Redesigning a nanobody against an IS110-like transposase protein

The target is a transposase IS110-like N-terminal domain-containing protein from Actinomycetes.

Target sequence: MFYVGIDVHRKRSQVAVIDQDGQVLANRNVPNGVEPILKVIGGLPPGTPAASGAAYGTSWLVELLEDYGFAPHLVHPSRCKVIASARLKNDKAGAAILGQLLRADLLPEA

Starting nanobody, numbered sequentially along the chain: QVQLVESGGGLVQVGGSLRLSCVVSGSDFSLAIVGWYRQAPGKRREMVADIIPDGDPDYAGSVKGRFTISRDNAKKTSYLQMNNVKPEDTGVYYCRLLYGGFYWGQGTQVTVSS

Predicted starting complex, target first:
């Protein structure tokens, strides 16, 4: 079982892949867009849950995730201090915390 | 059945070079993320480098500028070029494949001697 955390920024996204034990298997910074993100997550099983720290203009990401068989989960980072704090530290931490909270069933979804 | 076979490990002098190989069978290698991890005695396994399908590599800070990961999709092989090796690079190096699941090789020993 895998869990994906995606933190979308203005031009780029941070994408983390986490296993059921919480091990980070990949954590990559890529350009925004369908192909760059699929280069990280496209090999994962259908139905893989993916959390995004919602930001302005993220509807393209939800469409991508649904179109390619992922289960999208959106959260506004300001509604969770742990997410907001991790994002301030660095991009890798922001993406990883989204996936970890999703794995633990602790994500405060919108 | 997915199989990963590492090779190229051995004894190398400080400042020297070594090239590791990982040959993958039983999967669609061209769609996978391939990674190299290492484990020193008494330490946790740590990421060294990984490379996504388009050939874009990422590195641990401790090896950046010294190690180069690459992939040859036609040969279903990943390489780790280790240059300017240091004593802290000693350990067992594992190849990992992420595609539909994740799979580990058996590891190859690298020993850096002065």
């Amino acid at each position: 079982m895998f869990y994906v955390g995606i933190d979308v920024h203005r031009k780029r996204s941070q994408v983390a892949v986490i296993d059921q034990d919480g091990q980070v298997l990949a954590n990559r910074n890529v350009p925004n867009g369908v192909e760059p993100i699929l280069k990280v997550i496209g090999g994962l099983p259908p139905g893989t849950p993916a959390a995004s720290g919602a930001a302005y203009g993220t509807s393209w990401l939800v469409e991508l995730l649904e179109d390619y068989g992922f289960a999208p989960h959106l959260v506004h980072p300001s509604r969770c201090k742990v997410i907001a704090s991790a994002r301030l530290k660095n991009d890798k931490a922001g993406a990883a915390i989204l996936g970890q909270l999703l794995r633990a069933d602790l994500l405060p979804e919108a | 059945q997915v199989q990963l076979v590492e090779s190229g490990g051995g004894l190398v002098q400080v400042g020297g070079s070594l090239r590791l190989s990982c040959v993958v069978s039983g999967s669609d290698f061209s769609l996978a993320i391939v990674g190299w991890y290492r484990q020193a005695p008494g330490k946790r396994r740590e990421m060294v480098a990984d490379i996504i399908p388009d050939g874009d590599p990422d590195y641990a800070g401790s090896v950046k500028g010294r190690f180069t990961i690459s992939r040859d999709n036609a040969k279903k092989t990943s390489y780790l070029q280790m240059n300017n090796v240091k004593p802290e690079d000693t350990g067992v190096y594992y190849c990992r494949l992420l595609y539909g699941g994740f799979y580990w090789g058996q590891g190859t020993q690298v020993t850096v001697s002065s």

Every structure and binding outcome here is computed, and nothing has been measured.

Step 1. The short version for D to W at binder position 58: likely worse binding. In CDR2, D58 rests against the target's R28 and forms a salt bridge with its K92. Tryptophan puts a bulky, uncharged ring beside these basic residues, a plausible mismatch, and the variant has no reliably modelled position on the target.

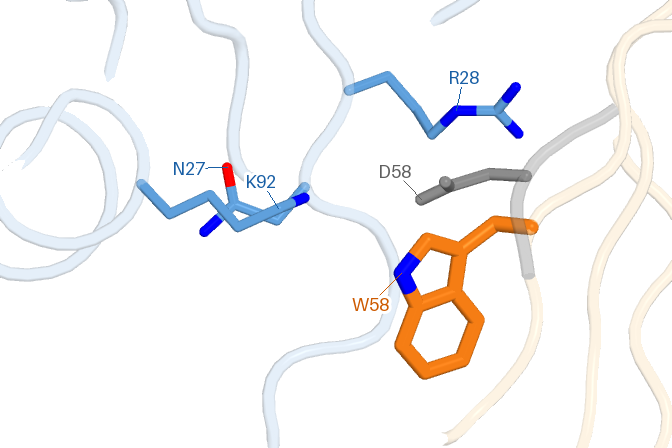
D to W at position 58 near target N27, R28 and K92, with the old side chain gray, the new one orange and target residues blue. In every panel, a dashed line is a polar contact in that particular model; only those that persist from model to model count as bonds in the text.

Step 2. With D to G at position 50, predicted affinity decreases. This CDR2 aspartate forms a salt bridge with the target's R28, and glycine has no side chain to offer in its place. The binding mode becomes uncertain, suggesting that the charge pair helps anchor the nanobody.

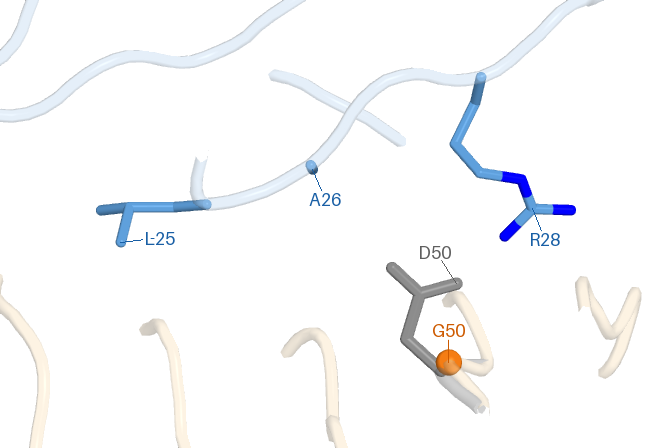
D to G at position 50, overlaid on the parent's pose, with target L25, A26 and R28.

Step 3. With L to M at position 98 installed, the nanobody is expected to be an inferior binder. L98, in CDR3, nestles against a hydrophobic patch formed by the target's F2, L25 and L44. Methionine is also greasy, but longer and more flexible. No dependable complex emerges, so leucine's branched shape may matter.

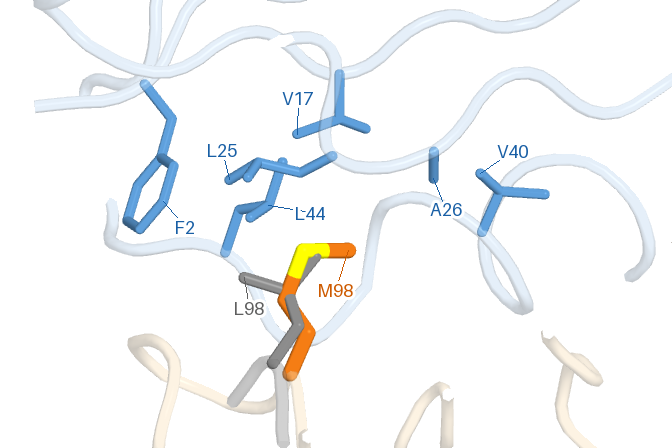
L to M at position 98, with target F2, L25 and L44.

Step 4. Next come D to Y at position 54 and G to K at position 101, giving a looser predicted binder than the parent sequence. The binder's D54 lies against target K39, while its G101 only grazes target F2. The variant cannot be placed with confidence. Losing an acid beside a lysine could be responsible, as could adding a charge near a hydrophobic patch.

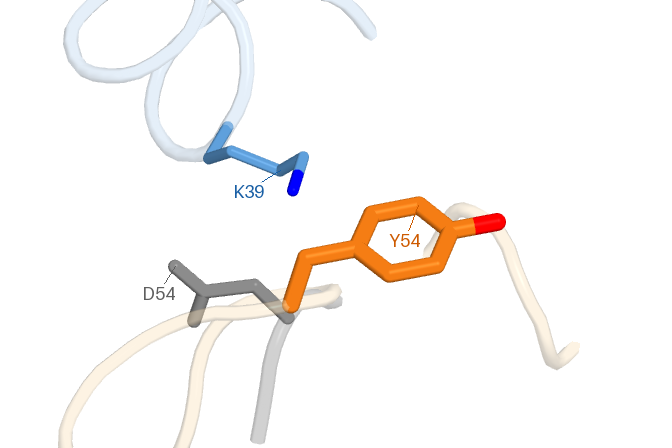
D to Y at position 54, overlaid on the parent's pose, with target K39.

Step 5. For D to S at position 58 with R to K at position 96, the forecast is worse binding. Serine cannot reproduce the salt bridge to target K92. In CDR3, R96 lies along target L25 and hydrogen bonds to its backbone, which the shorter lysine may struggle to do. The docking is unreliable, and either replacement could be the cause.

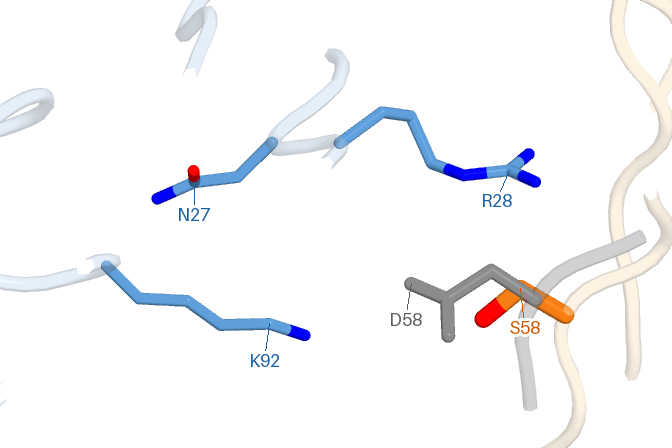
D to S at position 58, with target N27, R28 and K92.

Step 6. The variant with F to L at position 102 shows a large increase in predicted affinity. This CDR3 residue contacts the target's F2 and L25 both before and after, so the contacts alone don't explain the gain. The smaller leucine may simply fit the patch more comfortably. This becomes the parent sequence.

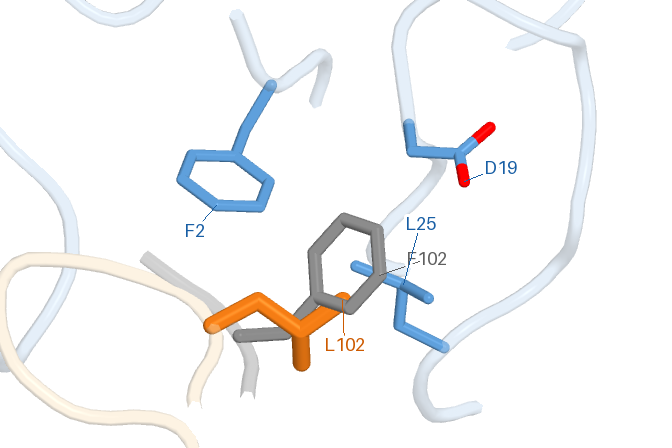
F to L at position 102, with target F2, D19 and L25.

Step 7. With P to K at position 53 and G to R at position 100, the model predicts a superior binder. In CDR2, K53 leans on target K39 as the proline did. In CDR3, R100 keeps glycine's backbone-to-backbone hydrogen bond with target G43. These unchanged contacts leave the gain unexplained, and neither replacement can take sole credit. Both are carried forward.

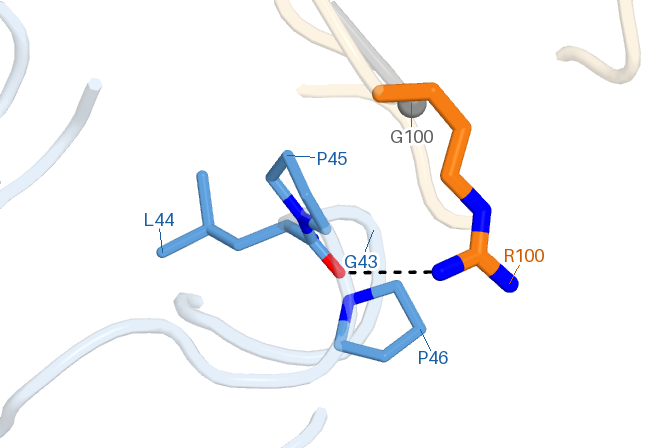
G to R at position 100, with the target loop from G43 to P46.

Step 8. Changing R to G at position 96 and G to A at position 101 yields a much looser predicted binder. G96 loses arginine's hold on target L25, while A101 still only brushes target F2. Elsewhere, binder K53 loses contact with target K39, and binder L98 with target L25. The binder's Y37 picks up a hydrogen bond to that leucine's backbone, apparently too little to compensate.

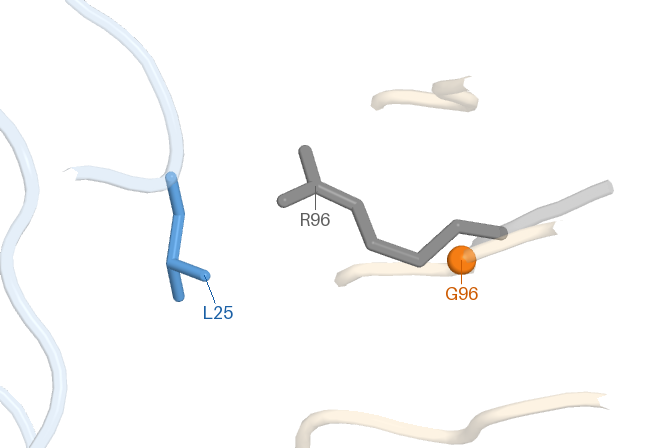
R to G at position 96, with target L25.

Step 9. The verdict on I to E at position 52 with P to Q at position 57: likely far worse binding. In the parent's CDR2, I52 touches target R28 and K39, and P57 makes a backbone hydrogen bond to that arginine. The variant has no trustworthy pose. Glutamate may be a poor substitute for nonpolar contact even beside basic residues, or losing proline may loosen the loop.

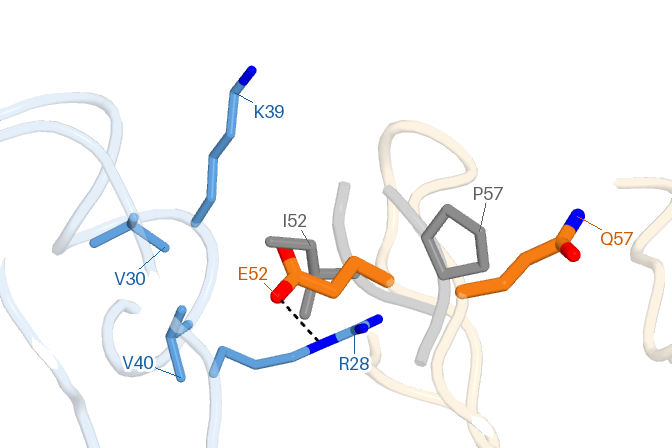
I to E at position 52 and P to Q at position 57, with target R28, K39 and V40.

Step 10. With I to V at position 52 and D to E at position 58, predicted affinity is roughly maintained. V52 still reaches target R28 and K39. E58 stays against target R28 but loses the salt bridge to K92, and binder K53 slips away from target K39. That bridge therefore seems dispensable here, with position 58 still acidic. The parent sequence stays unchanged.

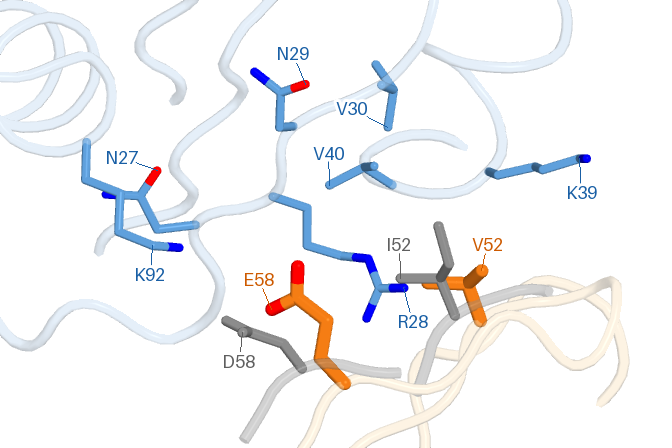
I to V at position 52 and D to E at position 58, with target R28, K39 and K92.

Step 11. Carrying P to F at position 57 and G to S at position 101, the nanobody is expected to be a markedly inferior binder. F57 loses the backbone hydrogen bond to target R28 and hardly meets it, while S101 remains at the fringe of target F2. Binder R100 gains contact with target L44, but this may be outweighed by a change in CDR2's shape or the loss of glycine's flexibility.

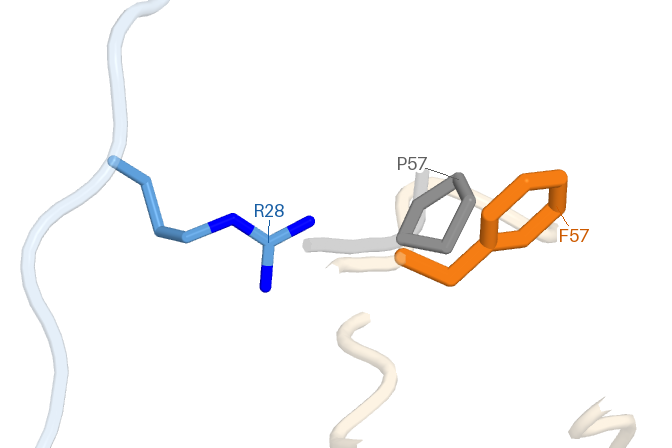
P to F at position 57, with target R28.

Step 12. The replacements L to T at position 31 and I to V at position 33 produce a far looser predicted binder. In the parent's CDR1, L31 sits against target G42 and I33 against target V40. The smaller T31 only skims target G43, and V33 scarcely reaches target V40. Both seem to fall short of this helix and the loop after it.

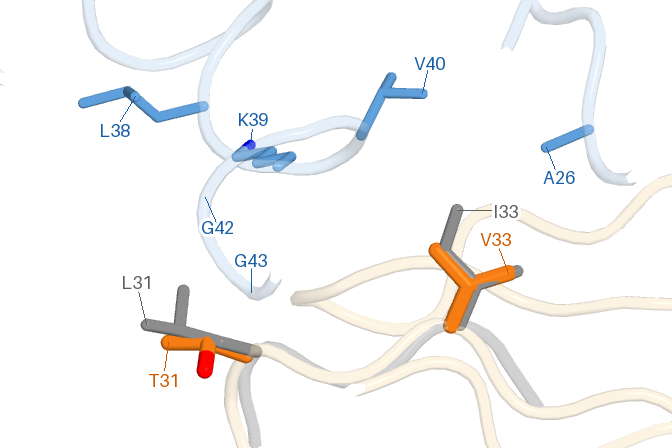
L to T at position 31 and I to V at position 33, with target V40, G42 and G43.

Step 13. For L to K at position 31 with I to L at position 52, the outlook is better binding. K31 makes no lasting contact, and L52 keeps target R28 but lets go of K39. The gains lie elsewhere: binder D50 adds a backbone hydrogen bond to target R28, and binder R100 settles against target G43 and L44, perhaps because the nanobody sits a little differently. Both replacements join the parent sequence. Giving up L31 is tolerated here, which casts suspicion on V33 in step 12.

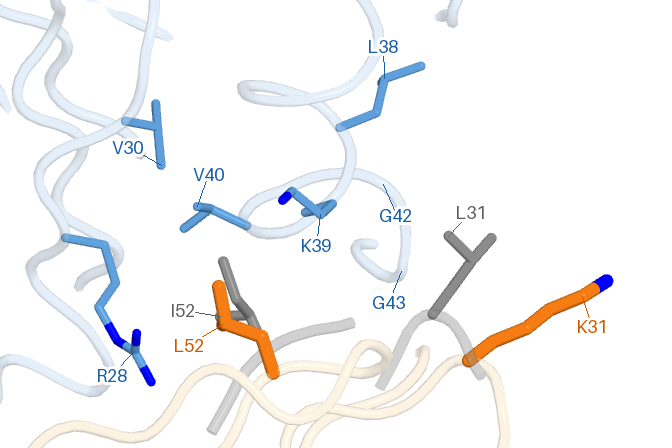
L to K at position 31 and I to L at position 52, with target R28, K39 and G42.

Step 14. With D to G at position 56 and D to I at position 58, predicted affinity drops sharply. D56 holds target R28 through a salt bridge and a backbone hydrogen bond, while D58 touches the same arginine and pairs with target K92. No credible complex is found, plausibly because this basic surface loses both acidic partners at once.

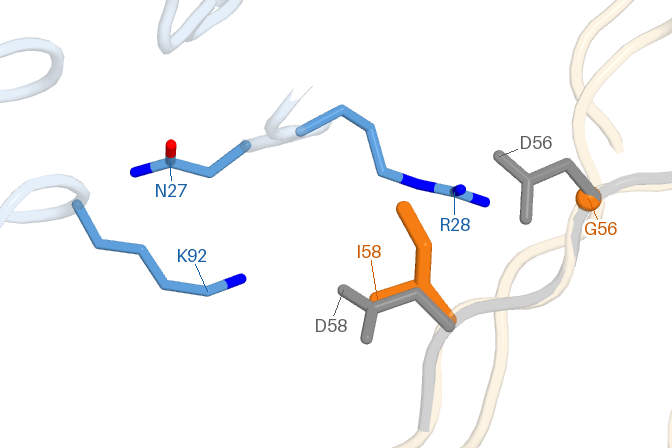
D to G at position 56 and D to I at position 58, overlaid on the parent's pose, with target R28 and K92.

Step 15. With D to E at position 54 installed, the prediction is a greatly inferior binder. In the current parent, D54 both presses against target K39 and forms a salt bridge with it. E54 keeps the bridge but loses the snug contact. The charge is the same, so side-chain length seems to matter here.

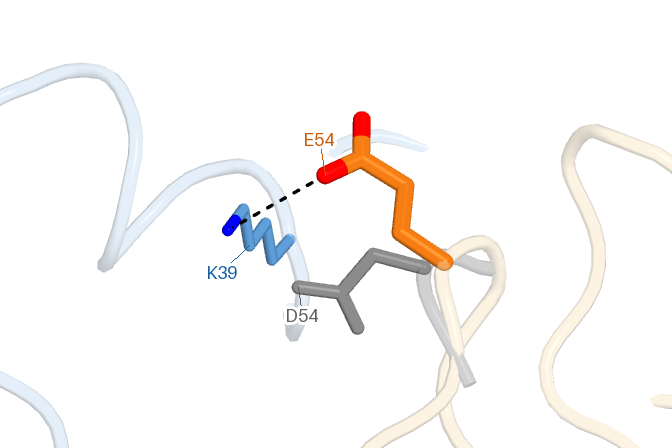
D to E at position 54, with target K39.

Step 16. Pairing R to E at position 100 with L to F at position 102 gives a much looser predicted binder. E100 keeps the backbone bond to target G43, but loses arginine's side-chain contact with G43 and L44 and its hydrogen bond to the L44 backbone. F102 still meets target F2 and L25, though it reverses the gain of step 6. Binder K53 also loses target K39, and binder L98 loses target L44. Both replacements may contribute.

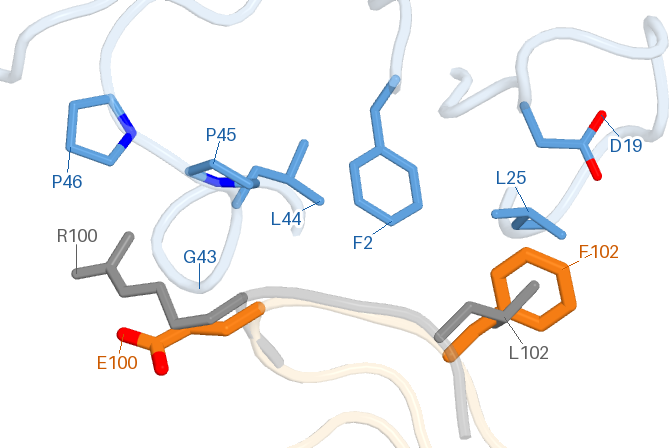
R to E at position 100 and L to F at position 102, with target F2, L25, G43 and L44.

Step 17. The short version for I to L at position 51 with L to F at position 98: likely far worse binding. Binder I51 is only marginally in touch with target R28, whereas L98 fits against target F2, L25 and L44. The variant's placement is uncertain. Given step 3, a ring that suits this patch poorly is the likelier cause, though position 51 cannot be cleared.

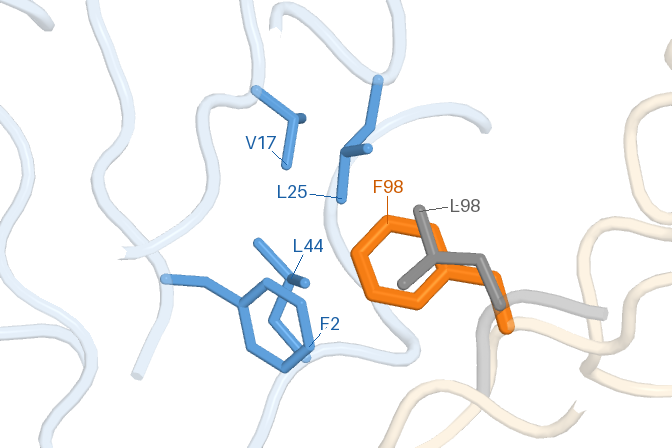
L to F at position 98, with target F2, V17, L25 and L44.

Step 18. The variant with R to F at position 96 shows a steep fall in predicted affinity. The ring cannot donate a hydrogen bond to the backbone of target L25 and barely reaches that residue. Binder K53 and R100 also lose their close contact with target K39 and L44, respectively. Hydrogen bonds gained from binder Y37 to the target's V24 backbone, and from binder P57 to target R28, do not appear to compensate.

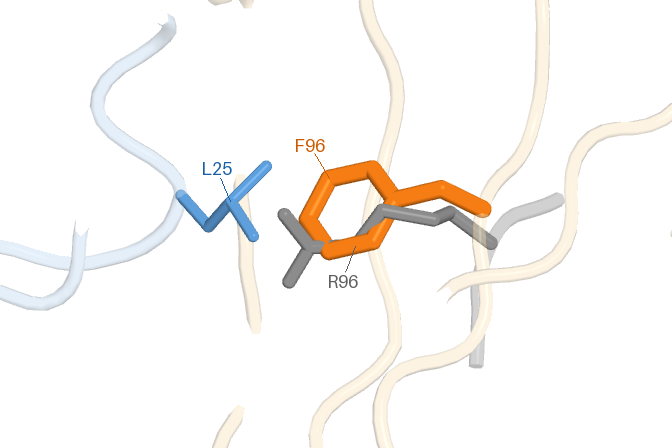
R to F at position 96, with target L25.

The best design is the one from step 13, which is predicted to bind far better than the starting nanobody and has a confidently modelled interface. It carries L to K at position 31, I to L at 52, P to K at 53, G to R at 100 and F to L at 102.

Final sequence: QVQLVESGGGLVQVGGSLRLSCVVSGSDFSKAIVGWYRQAPGKRREMVADILKDGDPDYAGSVKGRFTISRDNAKKTSYLQMNNVKPEDTGVYYCRLLYRGLYWGQGTQVTVSS

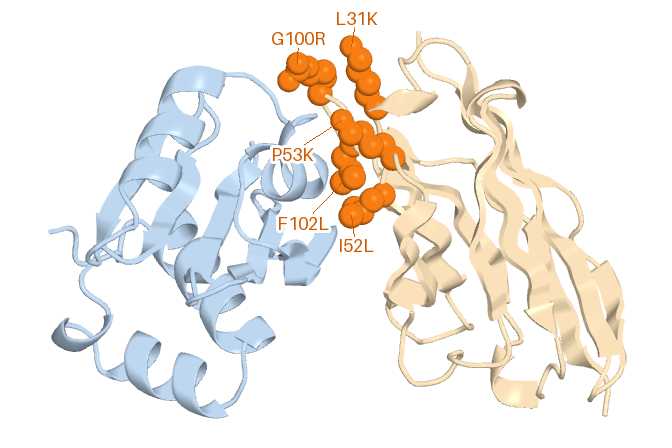
The final complex, with the target pale blue, the binder pale orange and the side chains that differ from the start shown as orange spheres.

So what does this target want? Against its basic R28, K39 and K92, the predictions favor an acidic CDR2, with aspartates at binder positions 50, 54, 56 and 58. Glutamate appears tolerable at 58 but not at 54. They also favor an aliphatic residue at 52, proline at 57 and isoleucine at 33 against target V40, although these were only changed in pairs.

On the target's hydrophobic F2, L25 and L44, the predictions favor leucines at binder positions 98 and 102. They prefer arginine at 96 to hydrogen bond with the target's L25 backbone and, less certainly, arginine at 100 to lie along its G43 and L44. Glycine is the safest choice at 101, though it was never varied alone. The changes to avoid are stripping acids from CDR2, placing aromatic rings at 96, 98 or 102, and assuming that a similar side chain will fit equally well.